# A minibinder for a DUF7480 surface

A phenylalanine lay exposed on the strands of the target, a DUF7480 domain-containing protein from *Enterobacillus tribolii*, with a proline, a valine and an arginine nearby. A 72-residue minibinder addressed this surface through its sheet and helix. All structures and effects described here were computed, and none was confirmed by experiment.

Target: MKRTLLISALSFSITGCGLMYDNRQPPRLNASITTINNNVCVLVQPESDEIVASVYIEEAGSDKNRFSKNNLNAPIKSDQCVSDFGYKFEPGIIYHFTTTLESPSKKKQGAEPYARFYVVSFILQNNNGKLEATTPY

Starting binder: EYIETYKLNFTYKGKEYRADIYVDKNRIADIYIYKKENGKYKWLRFFDVSGVKDSKDYYYYKVVYEYMELIE

The two are predicted to dock like this:
């Protein structure tokens, strides 16, 4: 999250444009990553009535296996893996995985933000038949 | 944590948009896309993707010619 201090302290600046977005930028959060039965498992922490609205997966530095699933309305709990729709993860590849959560009630009320993002970057390693996901950076 | 920021204003299929791009030390880019509706920019989509250093044109190309077709 950007520091409110810098924005507040410079509110007398004539640039002006940044203040129009501060209360509308959805929060960016870190997802958890693990493996269950050698399958990638991304975990998020939904609040209230939040659902999964979109999933985006890409290989770092490659356009080849980009995957986007939009306009979802999928139930999610903190102990459930985010669906990857059968995306095929390979050892040795770095992935960026983004999950968008939306609150239907906040969206209907016109609240902003009504969305929050969970991101995680990871690489799979095959350790004697056991896939493990670790941070590549 | 972010080392670079970019702001883009663009049109796509006759509508006005803005993208705010934040790049971290590992060159991972957070891209916030907003669509102008009734005189106000409303959030549309977010991407956390591989980026590059020191190239606003790279992000313009990625947003306008690649990412917008995934969402509009």
């Amino acid at each position: 999250m950007k520091r409110t201090l810098l924005i507040s302290a410079l509110s007398f600046s004539i640039t002006g444009c940044g203040l129009m977005y501060d209360n509308r930028q959805p929060p960016r959060l870190n997802a958890s990553i693990t493996t269950i039965n050698n399958n990638v498992c991304v975990l998020v922490q939904p609040e209230s009535d939040e659902i999964v609205a979109s999933v985006y997966i890409e290989e770092a530095g490659s356009d080849k296996n980009r995957f986007s699933k939009n306009n979802l309305n999928a139930p999610i709990k903190s102990d459930q893996c985010v669906s990857d729709f059968g995306y095929k993860f390979e050892p040795g590849i770095i992935y960026h995985f983004t999950t968008t959560l939306e609150s239907p009630s906040k969206k209907k009320q016109g609240a902003e933000p009504y969305a929050r993002f969970y991101v995680v970057s990871f690489i799979l390693q095959n350790n004697n038949g056991k896939l493990e996901a670790t941070t590549p950076y | 944590e972010y080392i670079e920021t970019y702001k883009l204003n663009f049109t796509y299929k006759g509508k006005e948009y803005r993208a705010d791009i934040y790049v971290d030390k590992n060159r991972i880019a957070d891209i916030y896309i907003y669509k102008k509706e009734n005189g106000k920019y409303k959030w549309l989509r977010f991407f956390d993707v591989s980026g590059v250093k020191d190239s606003k044109d790279y992000y313009y190309y990625k947003v306008v010619y690649e990412y917008m077709e995934l969402i509009e």

Each trial edited the incumbent, the best binder so far. Edited residues always belong to the binder.

## Trial 1: Glutamate in place of Ile28, phenylalanine in place of Lys42, lysine in place of Glu66

Ile28 rested against target His96 and Tyr137, Lys42 grazed target Glu112, and Glu66 formed a salt bridge with target Arg66. Predicted binding was much weaker. Glu28 hydrogen-bonded to Tyr137, Phe42 found no partner, and Lys66 bonded to Arg66 through backbone. Positive charge near that arginine may have been costly.

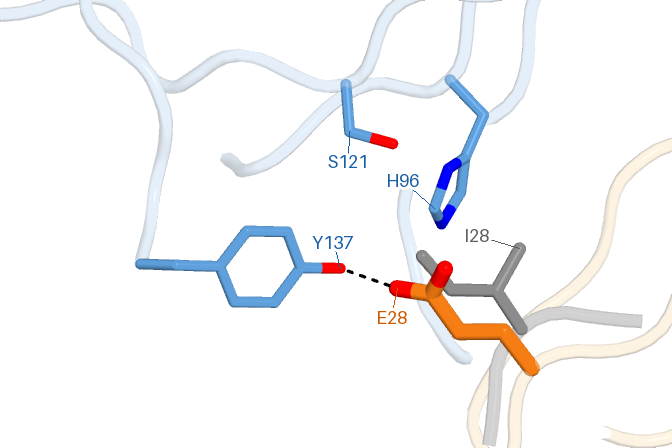
Glutamate (orange) in place of Ile28 (gray), with target His96, Ser121 and Tyr137 (blue). The close-ups each come from a single predicted structure, whose polar contacts are dashed; a bond that most other predictions lack is treated as absent in the text.

## Trial 2: Isoleucine in place of Tyr22, tyrosine in place of Asn26, tryptophan in place of Phe47, isoleucine in place of Leu70

Tyr22 hydrogen-bonded to target Gln25, Asn26 touched target Tyr137, and Phe47 and Leu70 met target Tyr56. The variant underperformed badly in silico. It docked differently, with Ile22 against Tyr56 and both Trp47 and Ile70 disengaged, which obscured individual effects.

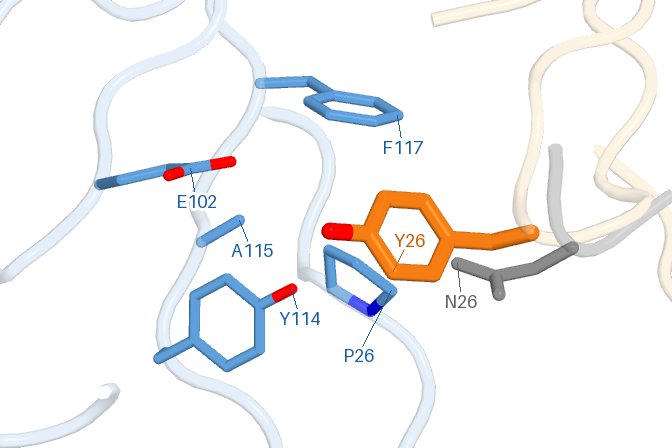
Tyrosine in place of Asn26 near target Pro26 and Phe117, with the old binder superposed on the new pose.

## Trial 3: Phenylalanine in place of Tyr41, tryptophan in place of Phe46, aspartate in place of Glu66

Tyr41 skimmed target Arg24, Glu66 paired with target Arg66, and Phe46 nestled among target Arg28, Thr98, Phe117 and Val119. The modelled interface deteriorated sharply, leaving no reliable pose. The larger indole may not have fitted the space Phe46 occupied.

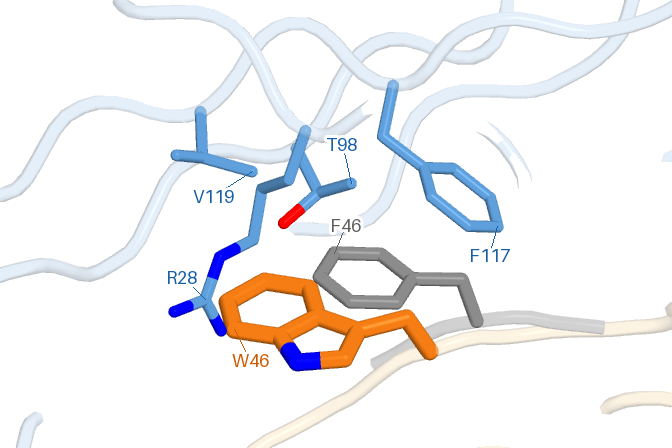
Tryptophan in place of Phe46, with target Arg28, Thr98, Phe117 and Val119.

## Trial 4: Tyrosine in place of Arg45, arginine in place of Lys62, histidine in place of Leu70

Arg45 hydrogen-bonded to target Ser68 and Asn70, Lys62 paired with target Asp63, and Leu70 lay against target Tyr56 and Ser68. Predicted binding was essentially unchanged, and the incumbent stayed. Tyr45 bonded to Asn70, His70 to Ser68, and Arg62 paired with target Glu58, apparently an even exchange of polar contacts.

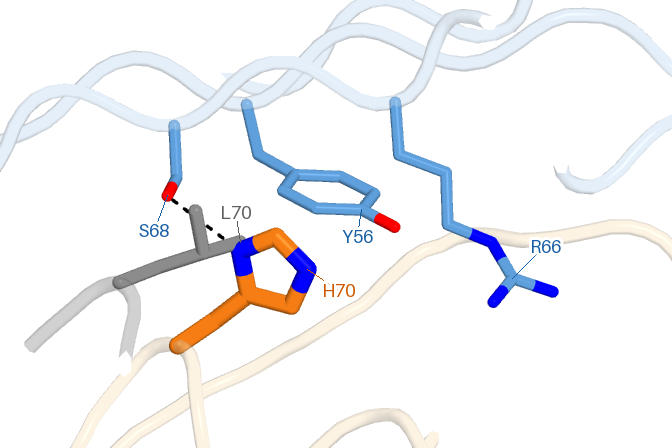
Histidine in place of Leu70, with target Tyr56, Arg66 and Ser68.

## Trial 5: Arginine in place of Asn26, histidine in place of Tyr32, leucine in place of Phe47

Asn26 touched target Tyr137, Tyr32 covered target Gln25, Pro26 and Phe117, and Phe47 met target Tyr56. The variant was predicted to bind far worse. Leu47 still reached Tyr56, but His32 lost the proline and Arg26 approached target Arg28. Reduced packing and charge repulsion were both plausible causes.

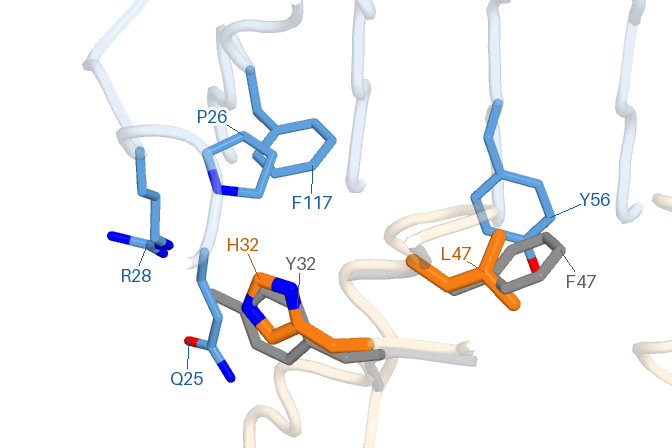
Histidine in place of Tyr32 and leucine in place of Phe47, with target Gln25, Pro26, Arg28, Tyr56 and Phe117.

## Trial 6: Methionine in place of Asp20, tyrosine in place of Ile28, glutamine in place of Asp30, phenylalanine in place of Trp43

Asp20 brushed target Tyr21, Ile28 touched target His96 and Tyr137, and Asp30 paired with target Arg28. Trp43 spanned target Pro26, Tyr114, Ala115 and Phe117. Together the edits were predicted to impair binding severely, and no dependable pose emerged. Neutralizing Asp30 or crowding position 28 could have been responsible.

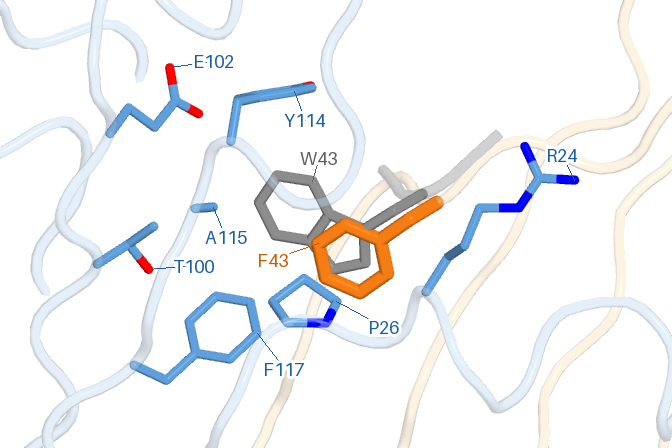
Phenylalanine in place of Trp43, with target residues including Pro26, Tyr114, Ala115 and Phe117.

## Trial 7: Glycine in place of Asp20, aspartate in place of Tyr22, phenylalanine in place of Arg45

Asp20 was marginal, while Tyr22 hydrogen-bonded to target Gln25 and Arg45 to target Ser68 and Asn70. Predicted binding was weaker. Gly20 and Asp22 made little or no contact, and Phe45 leaned on target Ser54 and Asn70. Lacking the hydroxyl of the earlier tyrosine, it offered no side-chain hydrogen bond, which perhaps contributed.

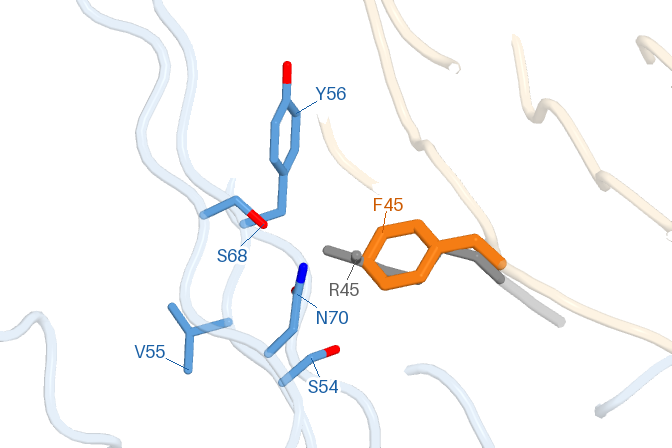
Phenylalanine in place of Arg45, with target residues including Ser54, Ser68 and Asn70.

## Trial 8: Phenylalanine in place of Tyr34, arginine in place of Lys42, valine in place of Tyr67

Tyr34 only grazed target Gln25, Lys42 target Glu112, and Tyr67 target Tyr56 and Arg66. The modelled interface deteriorated greatly. In a shifted pose, Phe34 met target Tyr21, Arg42 remained peripheral and Val67 lost touch. These modest changes did not explain so large an effect.

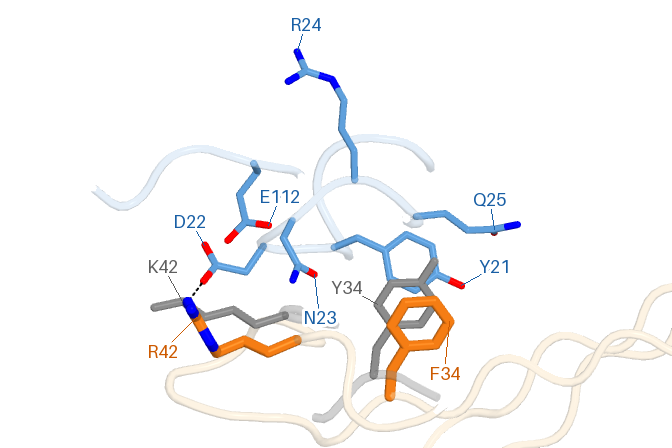
Arginine in place of Lys42 and phenylalanine in place of Tyr34, with target Tyr21 through Gln25 and Glu112.

## Trial 9: Leucine in place of Lys36, tyrosine in place of Asp48, alanine in place of Ser55

Only Asp48 engaged the target, pairing with Arg28 and touching Val119. The variant outperformed the incumbent in silico and replaced it. Tyr48 lay against target His96 and Val119 and hydrogen-bonded to target Ser121, while Leu36 and Ala55 made no lasting contact. Ring packing probably outweighed the lost salt bridge, although that edit was not isolated.

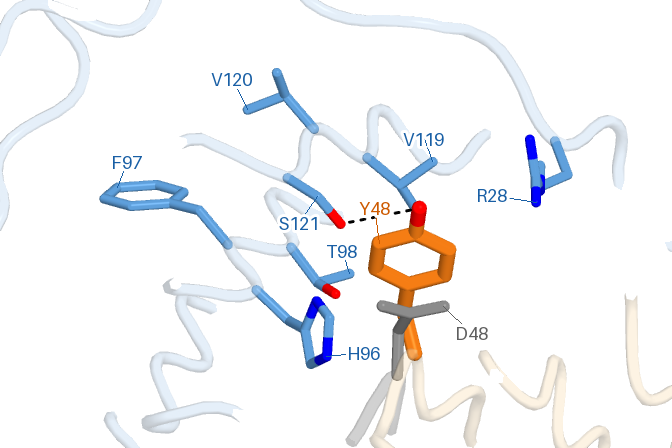
Tyrosine in place of Asp48, with target residues including Arg28, His96, Val119 and Ser121.

## Trial 10: Glutamine in place of Tyr41, isoleucine in place of Arg45, isoleucine in place of Ser50, arginine in place of Lys62

Tyr41 had no stable partner, and Lys62 lay near target Arg66. Arg45 hydrogen-bonded to target Ser68 and Asn70, and Ser50 to target Glu58, Gly61 and His96. Predicted binding was far weaker, with no trustworthy pose. Isoleucine side chains cannot hydrogen-bond, so both polar anchors probably suffered.

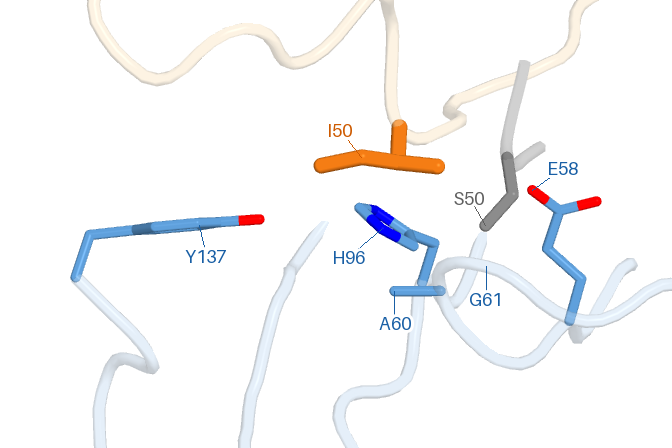
Isoleucine in place of Ser50, with target Glu58, Ala60, Gly61, His96 and Tyr137.

## Trial 11: Phenylalanine in place of Trp43, threonine in place of Val49, asparagine in place of Glu66, phenylalanine in place of Tyr67

Trp43 covered the patch around target Phe117, Val49 touched target Tyr56 and Glu58, Glu66 lay between target Asp63 and Arg66, and Tyr67 skimmed Tyr56. The modelled interface improved, and this variant became the incumbent.

The pose shifted. Phe43 retained target Pro26 and Phe117, Thr49 hydrogen-bonded to Glu58, Asn66 bonded to Asp63, and Phe67 settled against Tyr56. Neutral donors plausibly suited these acidic partners. Phe43 was evidently tolerable here, despite its presence in trial 6.

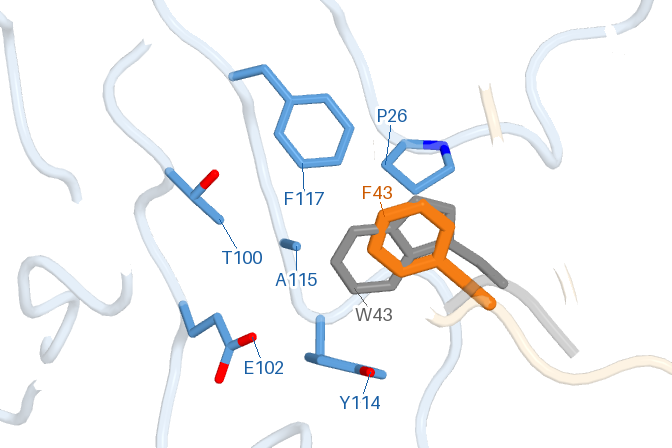
Phenylalanine in place of Trp43, with target residues including Pro26 and Phe117.

## Trial 12: Lysine in place of Thr11, histidine in place of Asn26, lysine in place of Leu36, leucine in place of Phe67

Thr11 and Leu36 lay outside the interface, Asn26 touched target Tyr137, and Phe67 met target Tyr56. The variant performed comparably in silico and was not retained. Neither lysine engaged, His26 kept Tyr137, and Leu67 merely brushed Tyr56, suggesting that close packing at position 67 was dispensable.

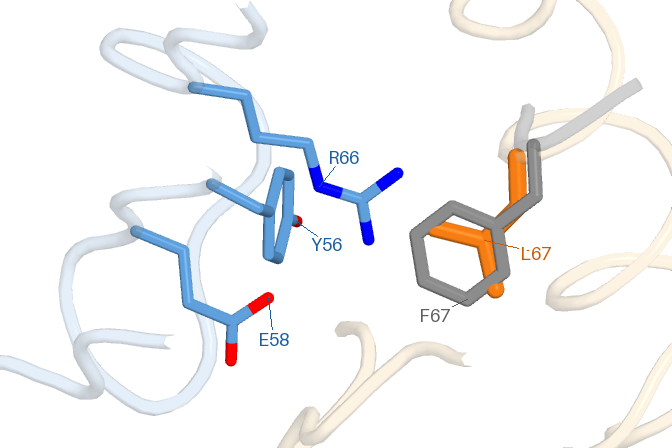
Leucine in place of Phe67, with target Tyr56, Glu58 and Arg66.

## Trial 13: Phenylalanine in place of Thr5, methionine in place of Phe47, methionine in place of Tyr48

Thr5 had no partner, Phe47 met target Tyr56, and Tyr48 engaged target His96, Val119 and Ser121. These edits were predicted to impair binding. Phe5 stayed clear and both methionines preserved the packing partners, but the pose moved and the Ser121 bond vanished. Flexible chains may have fitted less well than flat rings.

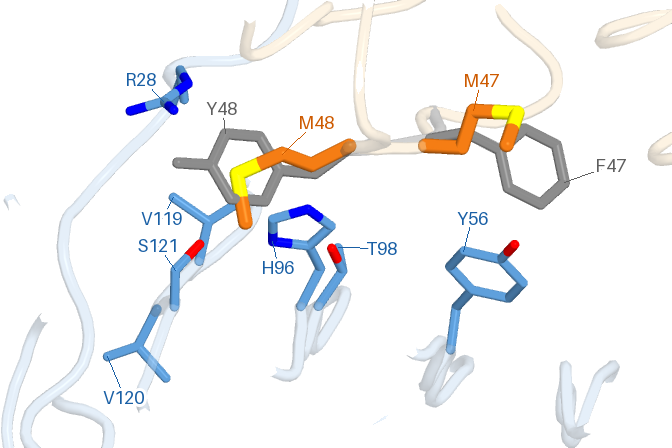
Methionines in place of Tyr48 and Phe47, with target residues including Tyr56, His96, Val119 and Ser121.

## Trial 14: Histidine in place of Asn26, asparagine in place of Ile28, arginine in place of Val52

Asn26 and Ile28 shared target Tyr137, Ile28 also touched target His96, and Val52 was unengaged. Predicted binding held level, so the incumbent remained. His26 kept Tyr137, Arg52 found no partner, and Asn28 hydrogen-bonded to His96, perhaps offsetting the lost packing.

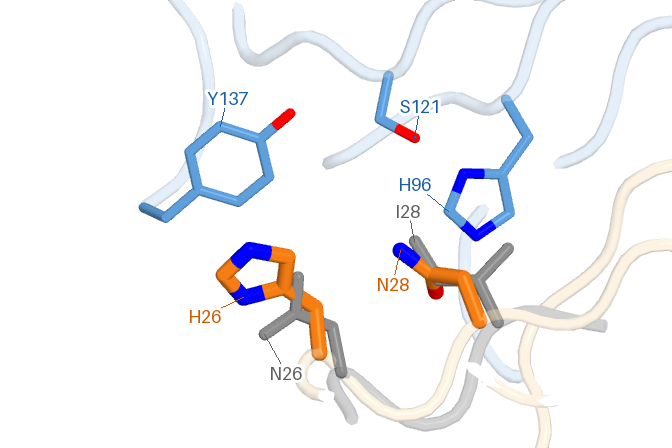
Asparagine in place of Ile28 and histidine in place of Asn26, with target His96, Ser121 and Tyr137.

## Trial 15: Alanine in place of Tyr6, histidine in place of Asn26, glutamine in place of Glu72

Of these residues, only Asn26 touched the target, at Tyr137. The variant was predicted to bind better and became the incumbent. His26 kept that contact, while Ala6 and Gln72 made none. In a shifted pose, binder Tyr32, Tyr48 and Ile71 gained backbone-mediated hydrogen bonds to target Pro26, Thr98 and Asn70 respectively, though Tyr48 released target Ser121. His26 had twice accompanied no gain, so the benefit may have been indirect.

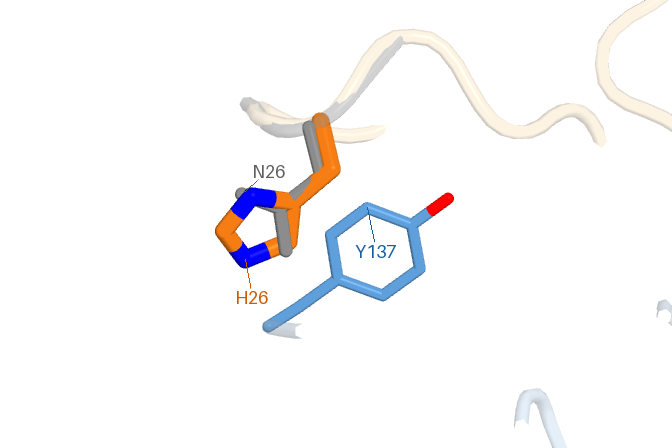
Histidine in place of Asn26, with target Tyr137.

## Trial 16: Histidine in place of Phe46, lysine in place of Phe47, phenylalanine in place of Tyr48, valine in place of Phe67

Phe46 sat among target Arg28, Thr98, Phe117 and Val119, Tyr48 covered target His96 and Val119, and Phe47 and Phe67 met target Tyr56. The variant underperformed by a wide margin in silico. The pose shifted, His46 retained only Phe117, Val67 disengaged, and binder Arg45 lost its hydrogen bonds. Lys47 and Phe48 kept their packing partners. Polar side chains probably suited the central aromatic positions poorly.

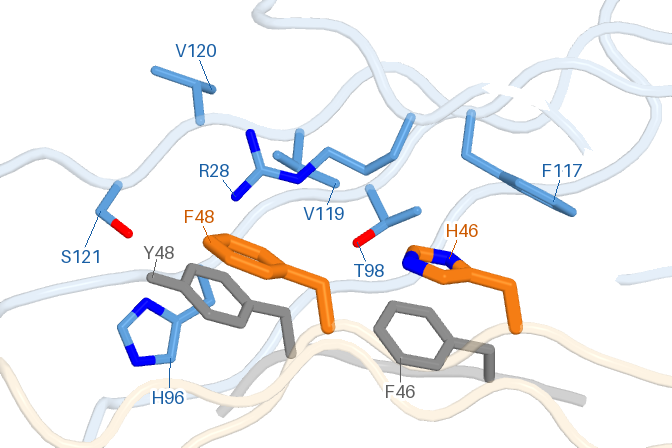
Phenylalanine in place of Tyr48 and histidine in place of Phe46, with target residues including Arg28, His96, Phe117 and Val119.

## The resulting binder

The best design came from trial 15 and also carried the edits of trials 9 and 11. It was predicted to bind far better than the start, with a confidently modelled interface.

Final binder: EYIETAKLNFTYKGKEYRADIYVDKHRIADIYIYKLENGKYKFLRFFYTSGVKDAKDYYYYKVVYNFMELIQ

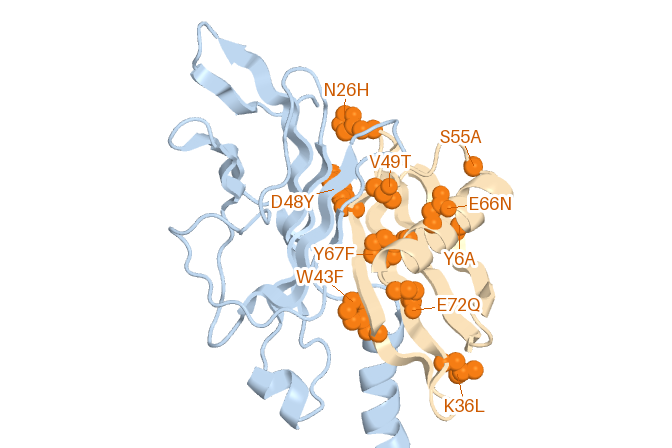
The final complex, with target pale blue, binder pale orange and altered side chains as orange spheres.

## What the target wanted

The predictions favored an aromatic core on the binder's fourth strand: Phe46 over target Phe117 and Val119, Phe47 against target Tyr56, and Tyr48 on target His96 and Val119. Binder Tyr32 and Phe43 extended the cover around Phe117, while Phe67 and Leu70 joined at Tyr56.

Around this core they favored matched polar groups: binder Asp30 for target Arg28, Arg45 for target Ser68 and Asn70, Thr49 and Ser50 for target Glu58 and His96, and neutral Asn66 near the target's mixed charges.

Because edits came in groups, the cautions remain inferences. The predictions disfavored replacing Phe46 or Phe47, removing side-chain hydrogen bonding at binder positions 45 and 50, placing glutamate or tyrosine at 28, and adding positive charge at 26 or 66, near the target's arginines.